Interviewer: The target is the glutathione peroxidase-like peroxiredoxin GPX3 from Candida albicans: MGNELLSTARIYTFKIPDAYNNVIDFDQFKNKVILIVNVASLCGFTPQYKELQLLYEKYHERGLEILGFPCNQFGNQEPLQEEEIVESCRRNFGVSFPIMKKTKVNIDCDGHESELYKYLKSEKPGEVGFKGVRWNFEKFIVNRKGEVVARFNSLITPLQLEGFIEQLLSE

The starting design is a 77-residue minibinder: GLSLDEIEDLWLRERRYMYIIDMDFFERTRREKLREASGEADARRISRRYSHLRESFTESFEEMMREIREWMRKRRQ

Here is the predicted structure of the unmutated complex.
């Protein structure tokens, strides 16, 4: 019991539905590097899906997990239902990593916000105390120990992260 | 580090660049869909859809720009 509390990082306590309403228990990601990305289907950054898929194909068996969180909060660029989101990214970019249920990554006018994203932002706040996710395709990276070690804005492409991901996988 | 003025300038420039990327995306995607259109009525439907998408994006983008400026104004007080 004491060892369980000492060994469990906060990230592994989350249980979040995927786009098909299957609950993804983050406990399964112990000892993996996790790349968490908020995504949108009608965004000019959607070519990043292809780069994410390339990283997934190369590194998944070495311990990389990628989780895509659809979010409509930036430019209203994710209006689709979850089924259509999954179909679109699979058809257009060959995505095989998990697509999660549509998520509020920043607090909305009704006070709703993902507890996962609240946590990620608290661990890696933005510049000058602005914690909010700023656009589609922002990235958070969690190391094999469950620590949130990095946050990258939309303009940093997935392939630009390859060297950092390899470093974390080797730890 | 960067002053608040320098950070605001950076954030506004990043947002302008993102806006340009998305306007280009909407135009390229519109043209692709129009090439696939099955007649005049379908072409009009596609044009209206992409006009609506651009309007909705622009409204959201302008709201975000206002929020950034207001947040910066409050930090300076």
């Amino acid at each position: 019991m004491g060892n369980e509390l000492l060994s469990t990082a906060r990230i592994y306590t989350f249980k979040i539905p995927d786009a098909y309403n299957n609950v993804i228990d983050f406990d399964q990601f112990k000892n993996k590097v996790i790349l968490i990305v908020n995504v949108a289907s009608l965004c000019g950054f959607t070519p990043q899906y292809k780069e994410l898929q390339l990283l997934y194909e190369k590194y998944h068996e070495r311990g990389l997990e990628i989780l895509g969180f659809p979010c409509n909060q930036f430019g209203n660029q994710e209006p689709l239902q979850e089924e259509e989101i999954v179909e679109s990214c699979r058809r257009n970019f060959g995505v095989s990593f998990p697509i999660m249920k549509k998520t509020k990554v920043n607090i909305d006018c009704d006070g709703h916000e993902s507890e996962l994203y609240k946590y990620l932002k608290s661990e890696k706040p933005g510049e000058v105390g602005f914690k909010g996710v700023r656009w589609n395709f922002e990235k958070f990276i969690v190391n094999r120990k469950g620590e949130v070690v990095a946050r990258f804005n939309s303009l940093i492409t997935p392939l630009q992260l390859e060297g950092f991901i390899e470093q974390l996988l080797s730890e | 580090g960067l002053s608040l003025d320098e950070i605001e300038d950076l954030w506004l420039r990043e947002r302008r660049y993102m806006y340009i990327i998305d306007m280009d995306f909407f135009e390229r995607t519109r043209r692709e869909k129009l090439r696939e259109a099955s007649g005049e009525a379908d072409a009009r439907r596609i044009s209206r859809r992409y006009s609506h998408l651009r309007e909705s994006f622009t409204e959201s983008f302008e709201e975000m720009m206002r929020e950034i400026r207001e947040w910066m104004r409050k930090r300076r007080q």

Where do they meet?

Designer: Two binder helices lie across a site made mostly of loops. It includes the target's Leu42 to Phe45, Gly75 to Gln77, Glu127 to Phe130, Arg134, Trp135 and Leu155. Every structure and outcome here is computed, with nothing measured.

Interviewer: Each step is compared with the parent sequence, the best design so far. What do I7Q and S56K do?

Designer: They are predicted to be very harmful. In the parent sequence, Ile7 grazes the target's Val128, and Ser56 hydrogen-bonds to the target's Asn76. The variant cannot be placed reliably, so no new contacts explain the loss.

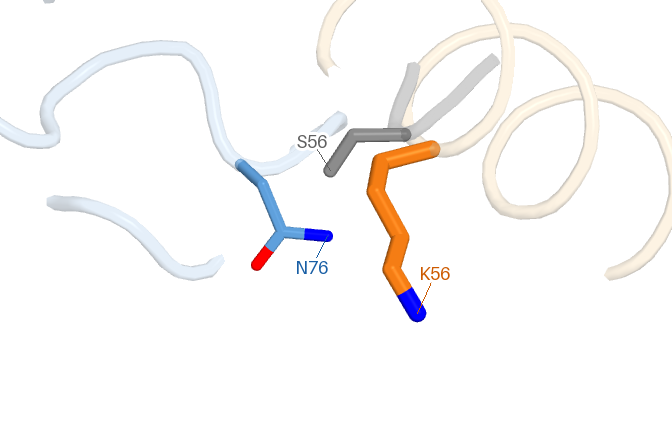
S56K near target Asn76, with the old side chain gray, the new one orange and target residues blue. In every panel, a dashed line is a polar contact in that particular model; the text counts only contacts that most of the models share.

Interviewer: And R15Q with F57Y?

Designer: The modelled interaction gets much stronger, and this becomes the parent sequence. On the first helix, Arg15 rested against the target's Arg134, whereas Gln15 hydrogen-bonds to its side chain and backbone, plausibly relieving charge repulsion. On the second, Tyr57 keeps target Gly75 and Gln77 but leaves Trp135. The pair shares the credit.

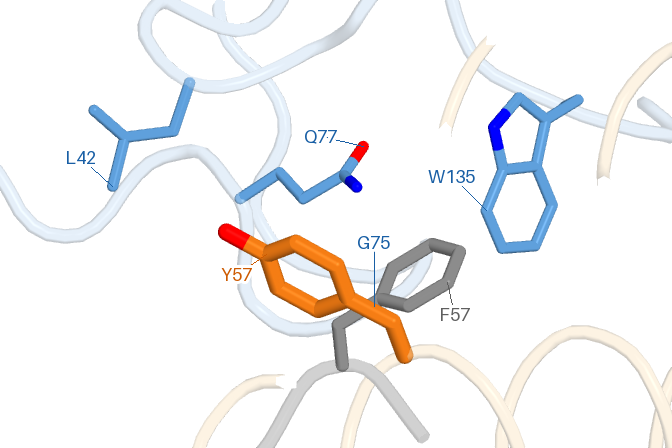
F57Y with target Gly75, Gln77 and Trp135.

Interviewer: What about I7Q with F25Y?

Designer: Predicted binding is about the same, so neither is kept. Gln7 retains the target's Val128 and adds Glu127. Tyr25 stays against target Cys43 and Gly44 but loses Leu42.

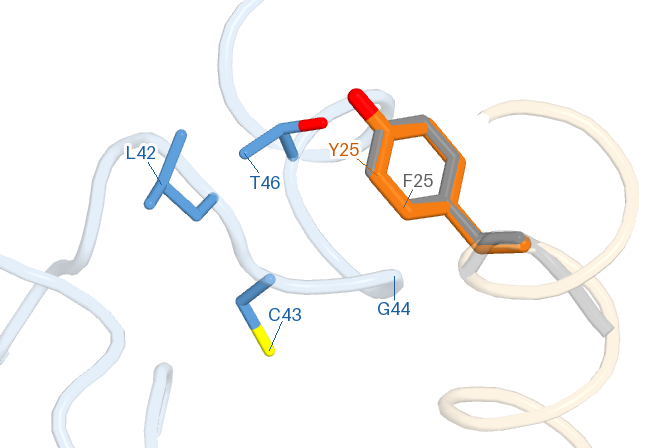
F25Y beside target Leu42, Cys43 and Gly44.

Interviewer: How do L4F and I68Y fare?

Designer: They are predicted to be harmless, and the parent sequence stays. Position 4 still touches the target's Val128, and position 68 its Phe130. Aromatic rings seem to add little to these hydrophobic contacts.

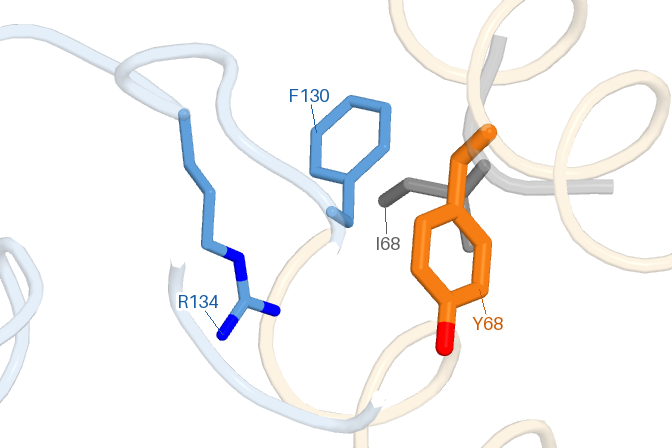
I68Y near target Phe130 and Arg134.

Interviewer: What happens with W11Y and Y57S?

Designer: That variant is a far poorer predicted binder, and its pose shifts. Trp11 lay against the target's Gly126, Glu127, Phe130 and Arg134; Tyr11 keeps Arg134 but turns to Lys131 and the Gly132 backbone. Ser57 hydrogen-bonds to target Gly75 and loses Gln77. Either mutation could drive the shift.

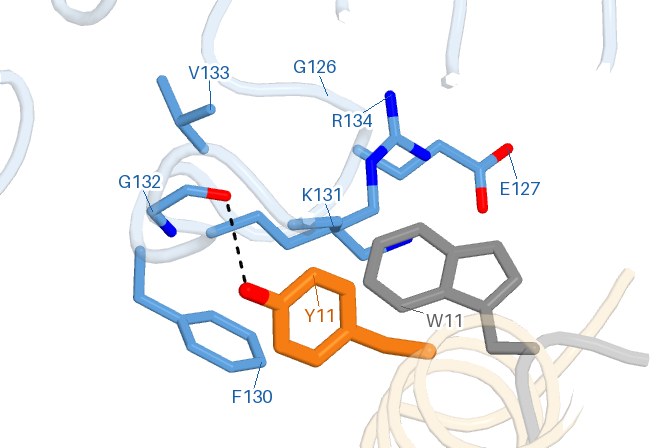
W11Y among target Glu127, Phe130, Lys131, Gly132 and Arg134.

Interviewer: And Y57R with I68Y?

Designer: The modelled interaction gets weaker. Arg57 trades the target's Gly75 and Gln77 for Trp135, while Tyr68 keeps target Phe130. Since I68Y is tolerated alongside L4F, the long, charged arginine is the likelier cause.

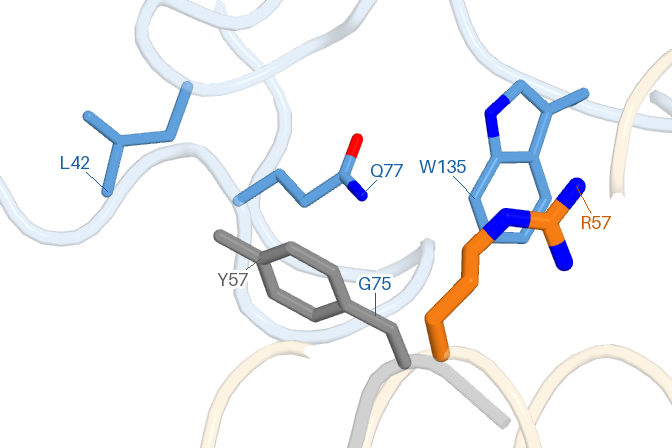
Y57R with target Gly75, Gln77 and Trp135.

Interviewer: What do W11L and W71Y give?

Designer: A slightly better predicted binder, and both are carried forward. The smaller Leu11 keeps the target's Glu127 and Arg134 while giving up Gly126 and Phe130. Tyr71 covers target Val128 to Phe130 as tryptophan did, and its hydrogen bonding extends from the Val128 backbone to that of Gly129, which may contribute.

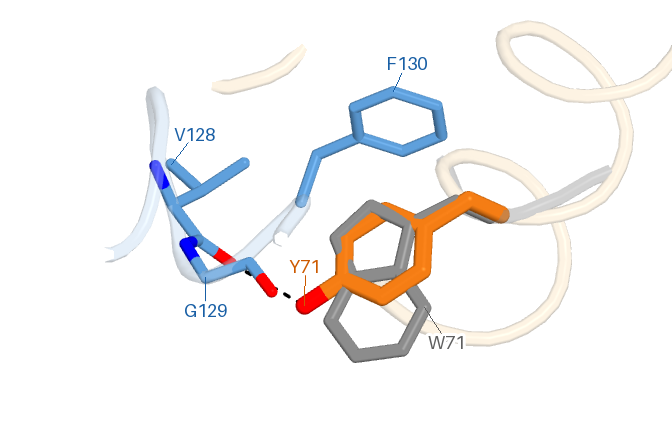
W71Y against target Val128, Gly129 and Phe130.

Interviewer: How about S56K with Y57T?

Designer: The pair is predicted to be helpful and joins the parent sequence. Lys56 replaces a hydrogen bond to the target's Asn76 with packing along Gly75 and Asn76. Thr57 hydrogen-bonds to target Gln77, which tyrosine only touched, and keeps Trp135. Threonine's hydroxyl and methyl may suit those polar and aromatic neighbors. Given the first step, the effect of Lys56 may depend on its surroundings.

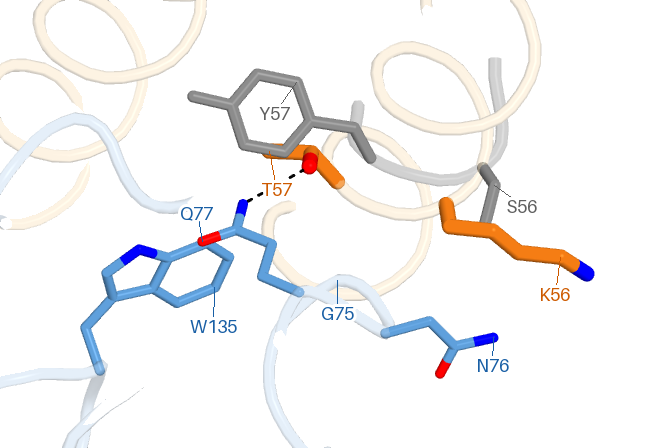
Y57T and S56K with target Gly75, Asn76, Gln77 and Trp135.

Interviewer: What follows from Q15V and F25Y?

Designer: The modelled interaction holds steady, and neither is adopted. Val15 touches the target's Arg134 without glutamine's hydrogen bonds, suggesting that those are dispensable. Tyr25 preserves the contacts with target Cys43 and Gly44.

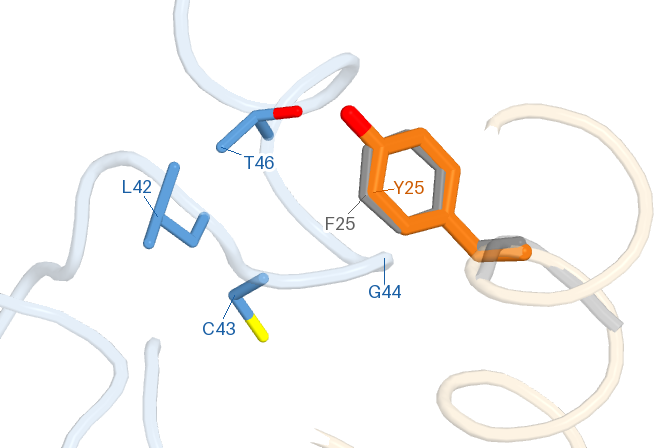
F25Y near target Cys43 and Gly44.

Interviewer: And I21F with M64E?

Designer: They are predicted to be harmless but are not kept. Phe21 meets the target's Gly44 and Phe45, as isoleucine did. Met64 leaned on target Phe130 and Arg134, whereas Glu64 only brushes Phe74, Val133 and Arg134, so that packing appears optional.

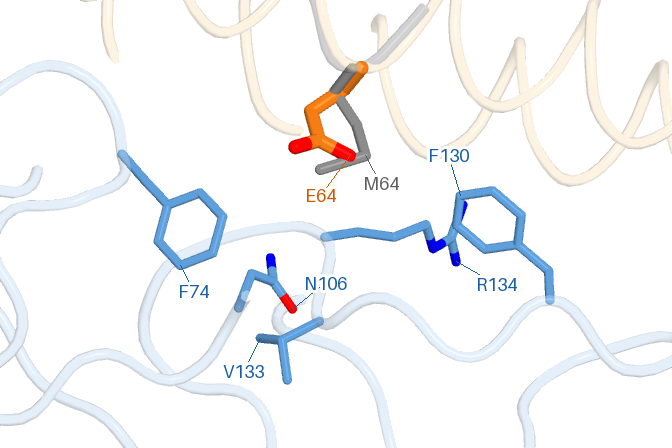
M64E among target Phe74, Phe130, Val133 and Arg134.

Interviewer: What about M18I and F25S?

Designer: This is a far poorer predicted binder. Met18 reached the target's Phe45, Trp135 and Asn153 to Leu155, while Phe25 covered target Cys43 and Gly44. The variant has no dependable placement. Branched isoleucine may lack methionine's reach, and serine offers much less surface than a ring, but their effects cannot be separated.

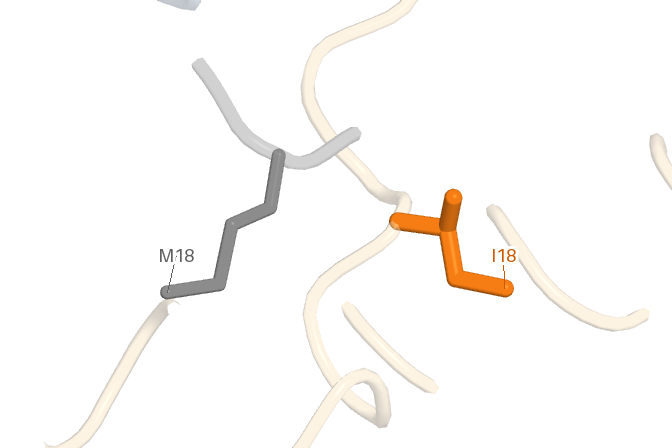
M18I, with the old binder laid onto the new pose and no target residue close enough to draw.

Interviewer: How does Q15R do alongside F25Y?

Designer: The modelled interaction gets much weaker. Tyr25 keeps target Cys43 and Gly44, but Arg15 brings positive charge close to the target's Arg134, which loses its salt bridge to binder Glu14. The otherwise identical Val15 variant is tolerated, so arginine is implicated, probably through repulsion.

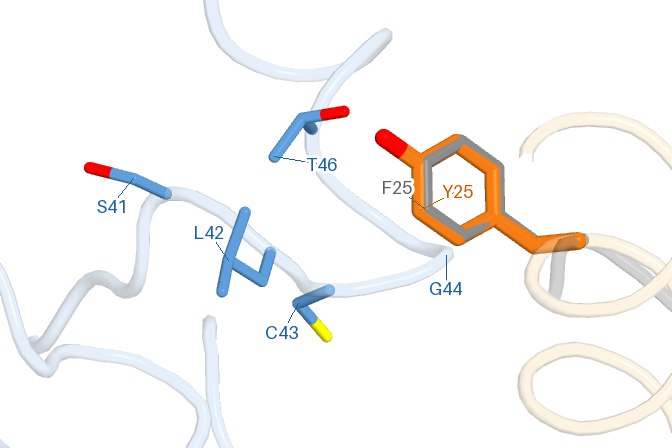
F25Y alongside target Leu42, Cys43 and Gly44.

Interviewer: And L11D with Y17M?

Designer: Predicted binding hardly moves, so the parent sequence stands. Asp11 gains a salt bridge to the target's Arg134 but loses contact with Glu127, perhaps an even trade. Met17 takes over tyrosine's contact with target Leu155.

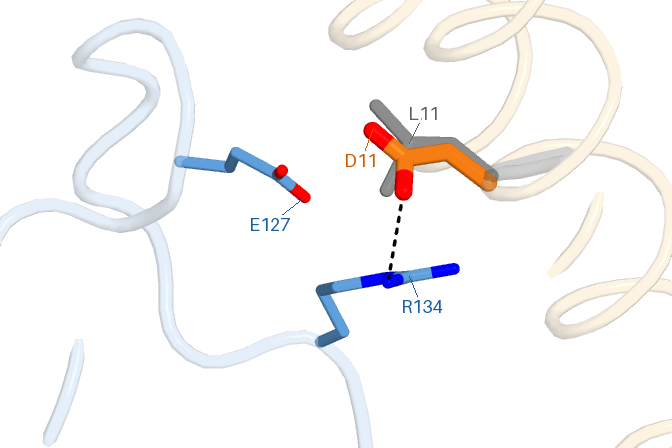
L11D with target Glu127 and Arg134.

Interviewer: What do E14W and R49W do?

Designer: They are predicted to be slightly harmful. Trp14 touches the target's Glu127 and Leu155 but forfeits glutamate's salt bridge to Arg134 and hydrogen bond to Asn153. Trp49 keeps target Leu42 and adds Pro79. The added bulk apparently brings no net benefit.

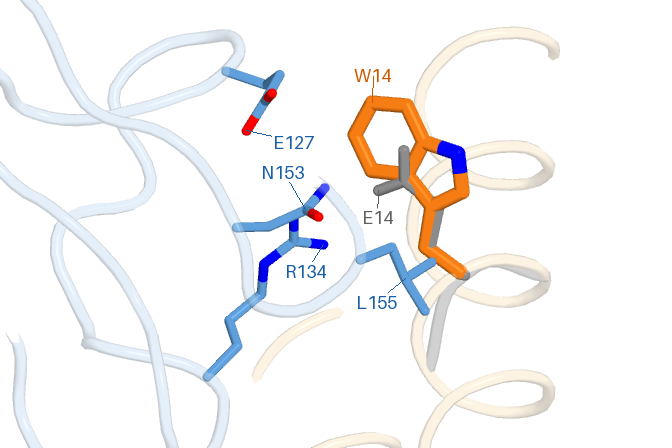
E14W among target Glu127, Arg134, Asn153 and Leu155.

Interviewer: How about I21W and T57N?

Designer: They make a slightly poorer predicted binder. Trp21 retains the target's Gly44 and Phe45 and adds a hydrogen bond to the Gly44 backbone. Asn57 keeps target Trp135 but loses threonine's hydrogen bond to Gln77, a possible source of the decline.

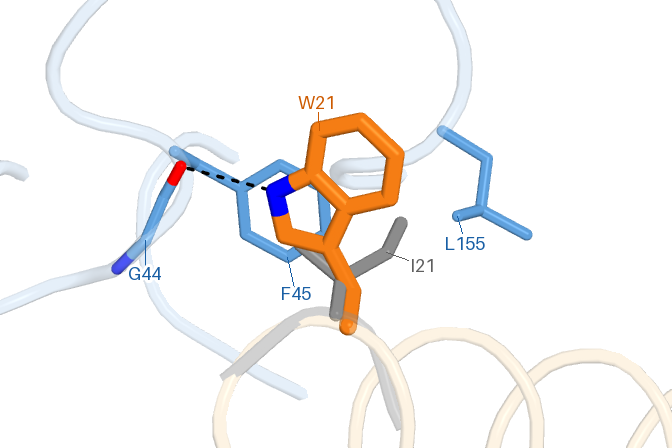
I21W near target Gly44, Phe45 and Leu155.

Interviewer: And T57E with Y71F?

Designer: The modelled interaction weakens. Glu57 still touches the target's Trp135 but makes no hydrogen bond to Gln77. Phe71 stays against target Val128 to Phe130 but, lacking a hydroxyl, loses the bonds to that backbone. This step alone cannot say which loss matters.

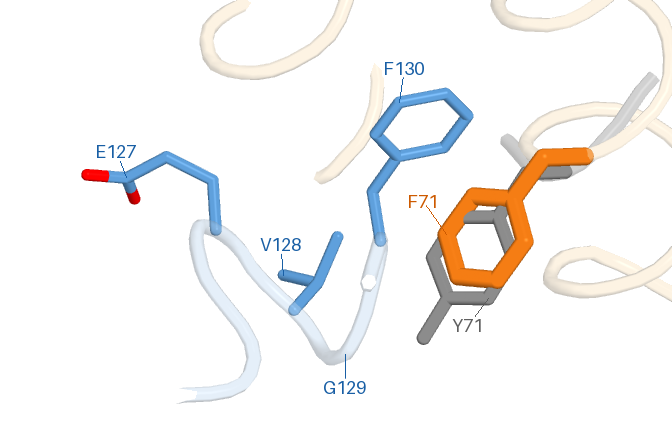
Y71F beside target Val128, Gly129 and Phe130.

Interviewer: What comes of Y17R and D22N?

Designer: The pair is predicted to be harmless, and the parent sequence is unchanged. Arg17 still contacts the target's Leu155. Asn22 keeps aspartate's hydrogen bonds to target Gly44 and Gln77 while losing Trp135, so a negative charge seems unnecessary here.

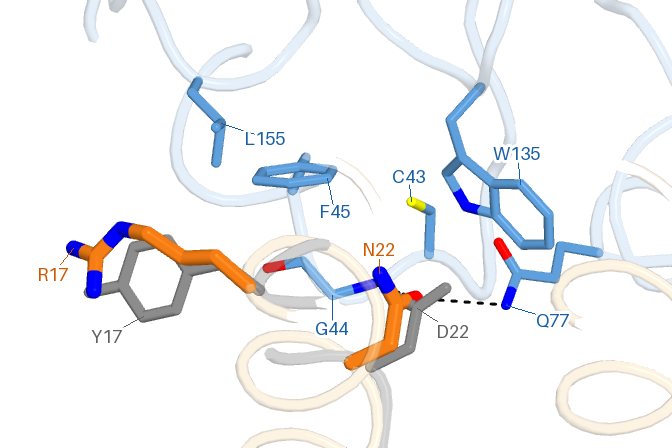
D22N and Y17R with target Gly44, Gln77, Trp135 and Leu155.

Interviewer: What about I7R with E14W?

Designer: The modelled interaction is about as strong, and neither is kept. Arg7 touches the target's Val128, as isoleucine did. Trp14 lies against target Asn153 and Leu155, again without the Arg134 salt bridge. That bridge therefore looks dispensable, and the earlier slight loss may involve R49W.

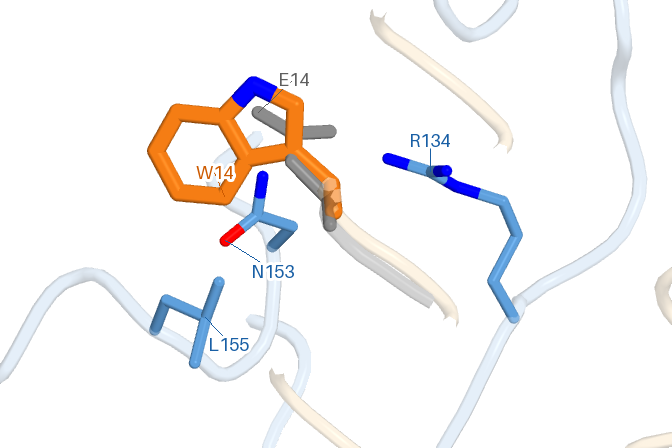
E14W near target Arg134, Asn153 and Leu155.

Interviewer: And Y17E with Y71F?

Designer: These mutations are predicted to be harmless, though not carried forward. Glu17 maintains contact with the target's Leu155, and Phe71 again covers target Val128 to Phe130 without hydrogen bonds. This suggests that the hydroxyl is optional and that Glu57 is the liability in the earlier pairing.

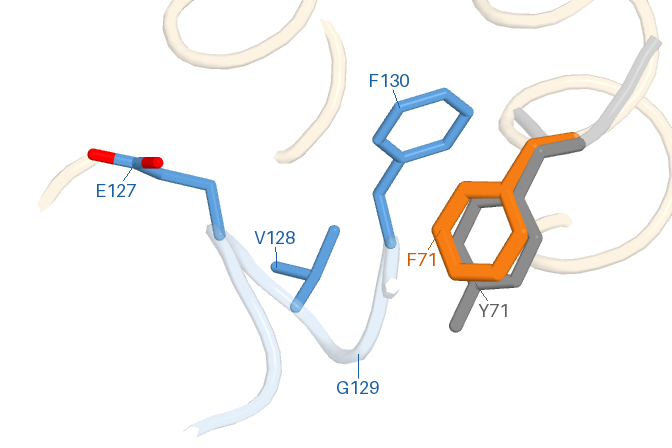
Y71F against target Val128, Gly129 and Phe130.

Interviewer: Which design is best overall?

Designer: The one carrying W11L, R15Q, S56K, F57T and W71Y, a far better predicted binder than the start, with a confidently modelled interface: GLSLDEIEDLLLREQRYMYIIDMDFFERTRREKLREASGEADARRISRRYSHLREKTTESFEEMMREIREYMRKRRQ

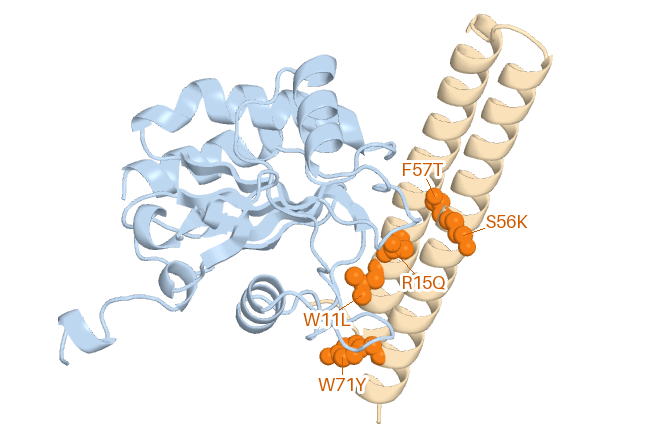
The final complex, with the target pale blue, the binder pale orange and side chains that differ from the start as orange spheres.

Interviewer: So what does this target want from a binder?

Designer: On the first helix, the predictions favor a neutral residue at position 15, glutamine or valine, facing the target's Arg134. They favor keeping Met18 against target Phe45, Trp135 and Leu155, and an aromatic ring at 25 over target Cys43 and Gly44, although those two features are only ever removed together. Position 22 accepts aspartate or asparagine, both hydrogen-bonding to target Gly44 and Gln77.

On the second helix, they favor threonine at 57, paired with Lys56, beside the target's Gln77 and Trp135, and an aromatic residue at 71 along target Val128 to Phe130. Binder positions 17, 21 and 64 appear more permissive, and position 11 takes leucine or aspartate.

The predictions argue against a charged side chain at 57, against combining isoleucine at 18 with serine at 25, and most clearly against arginine at 15, next to the target's Arg134.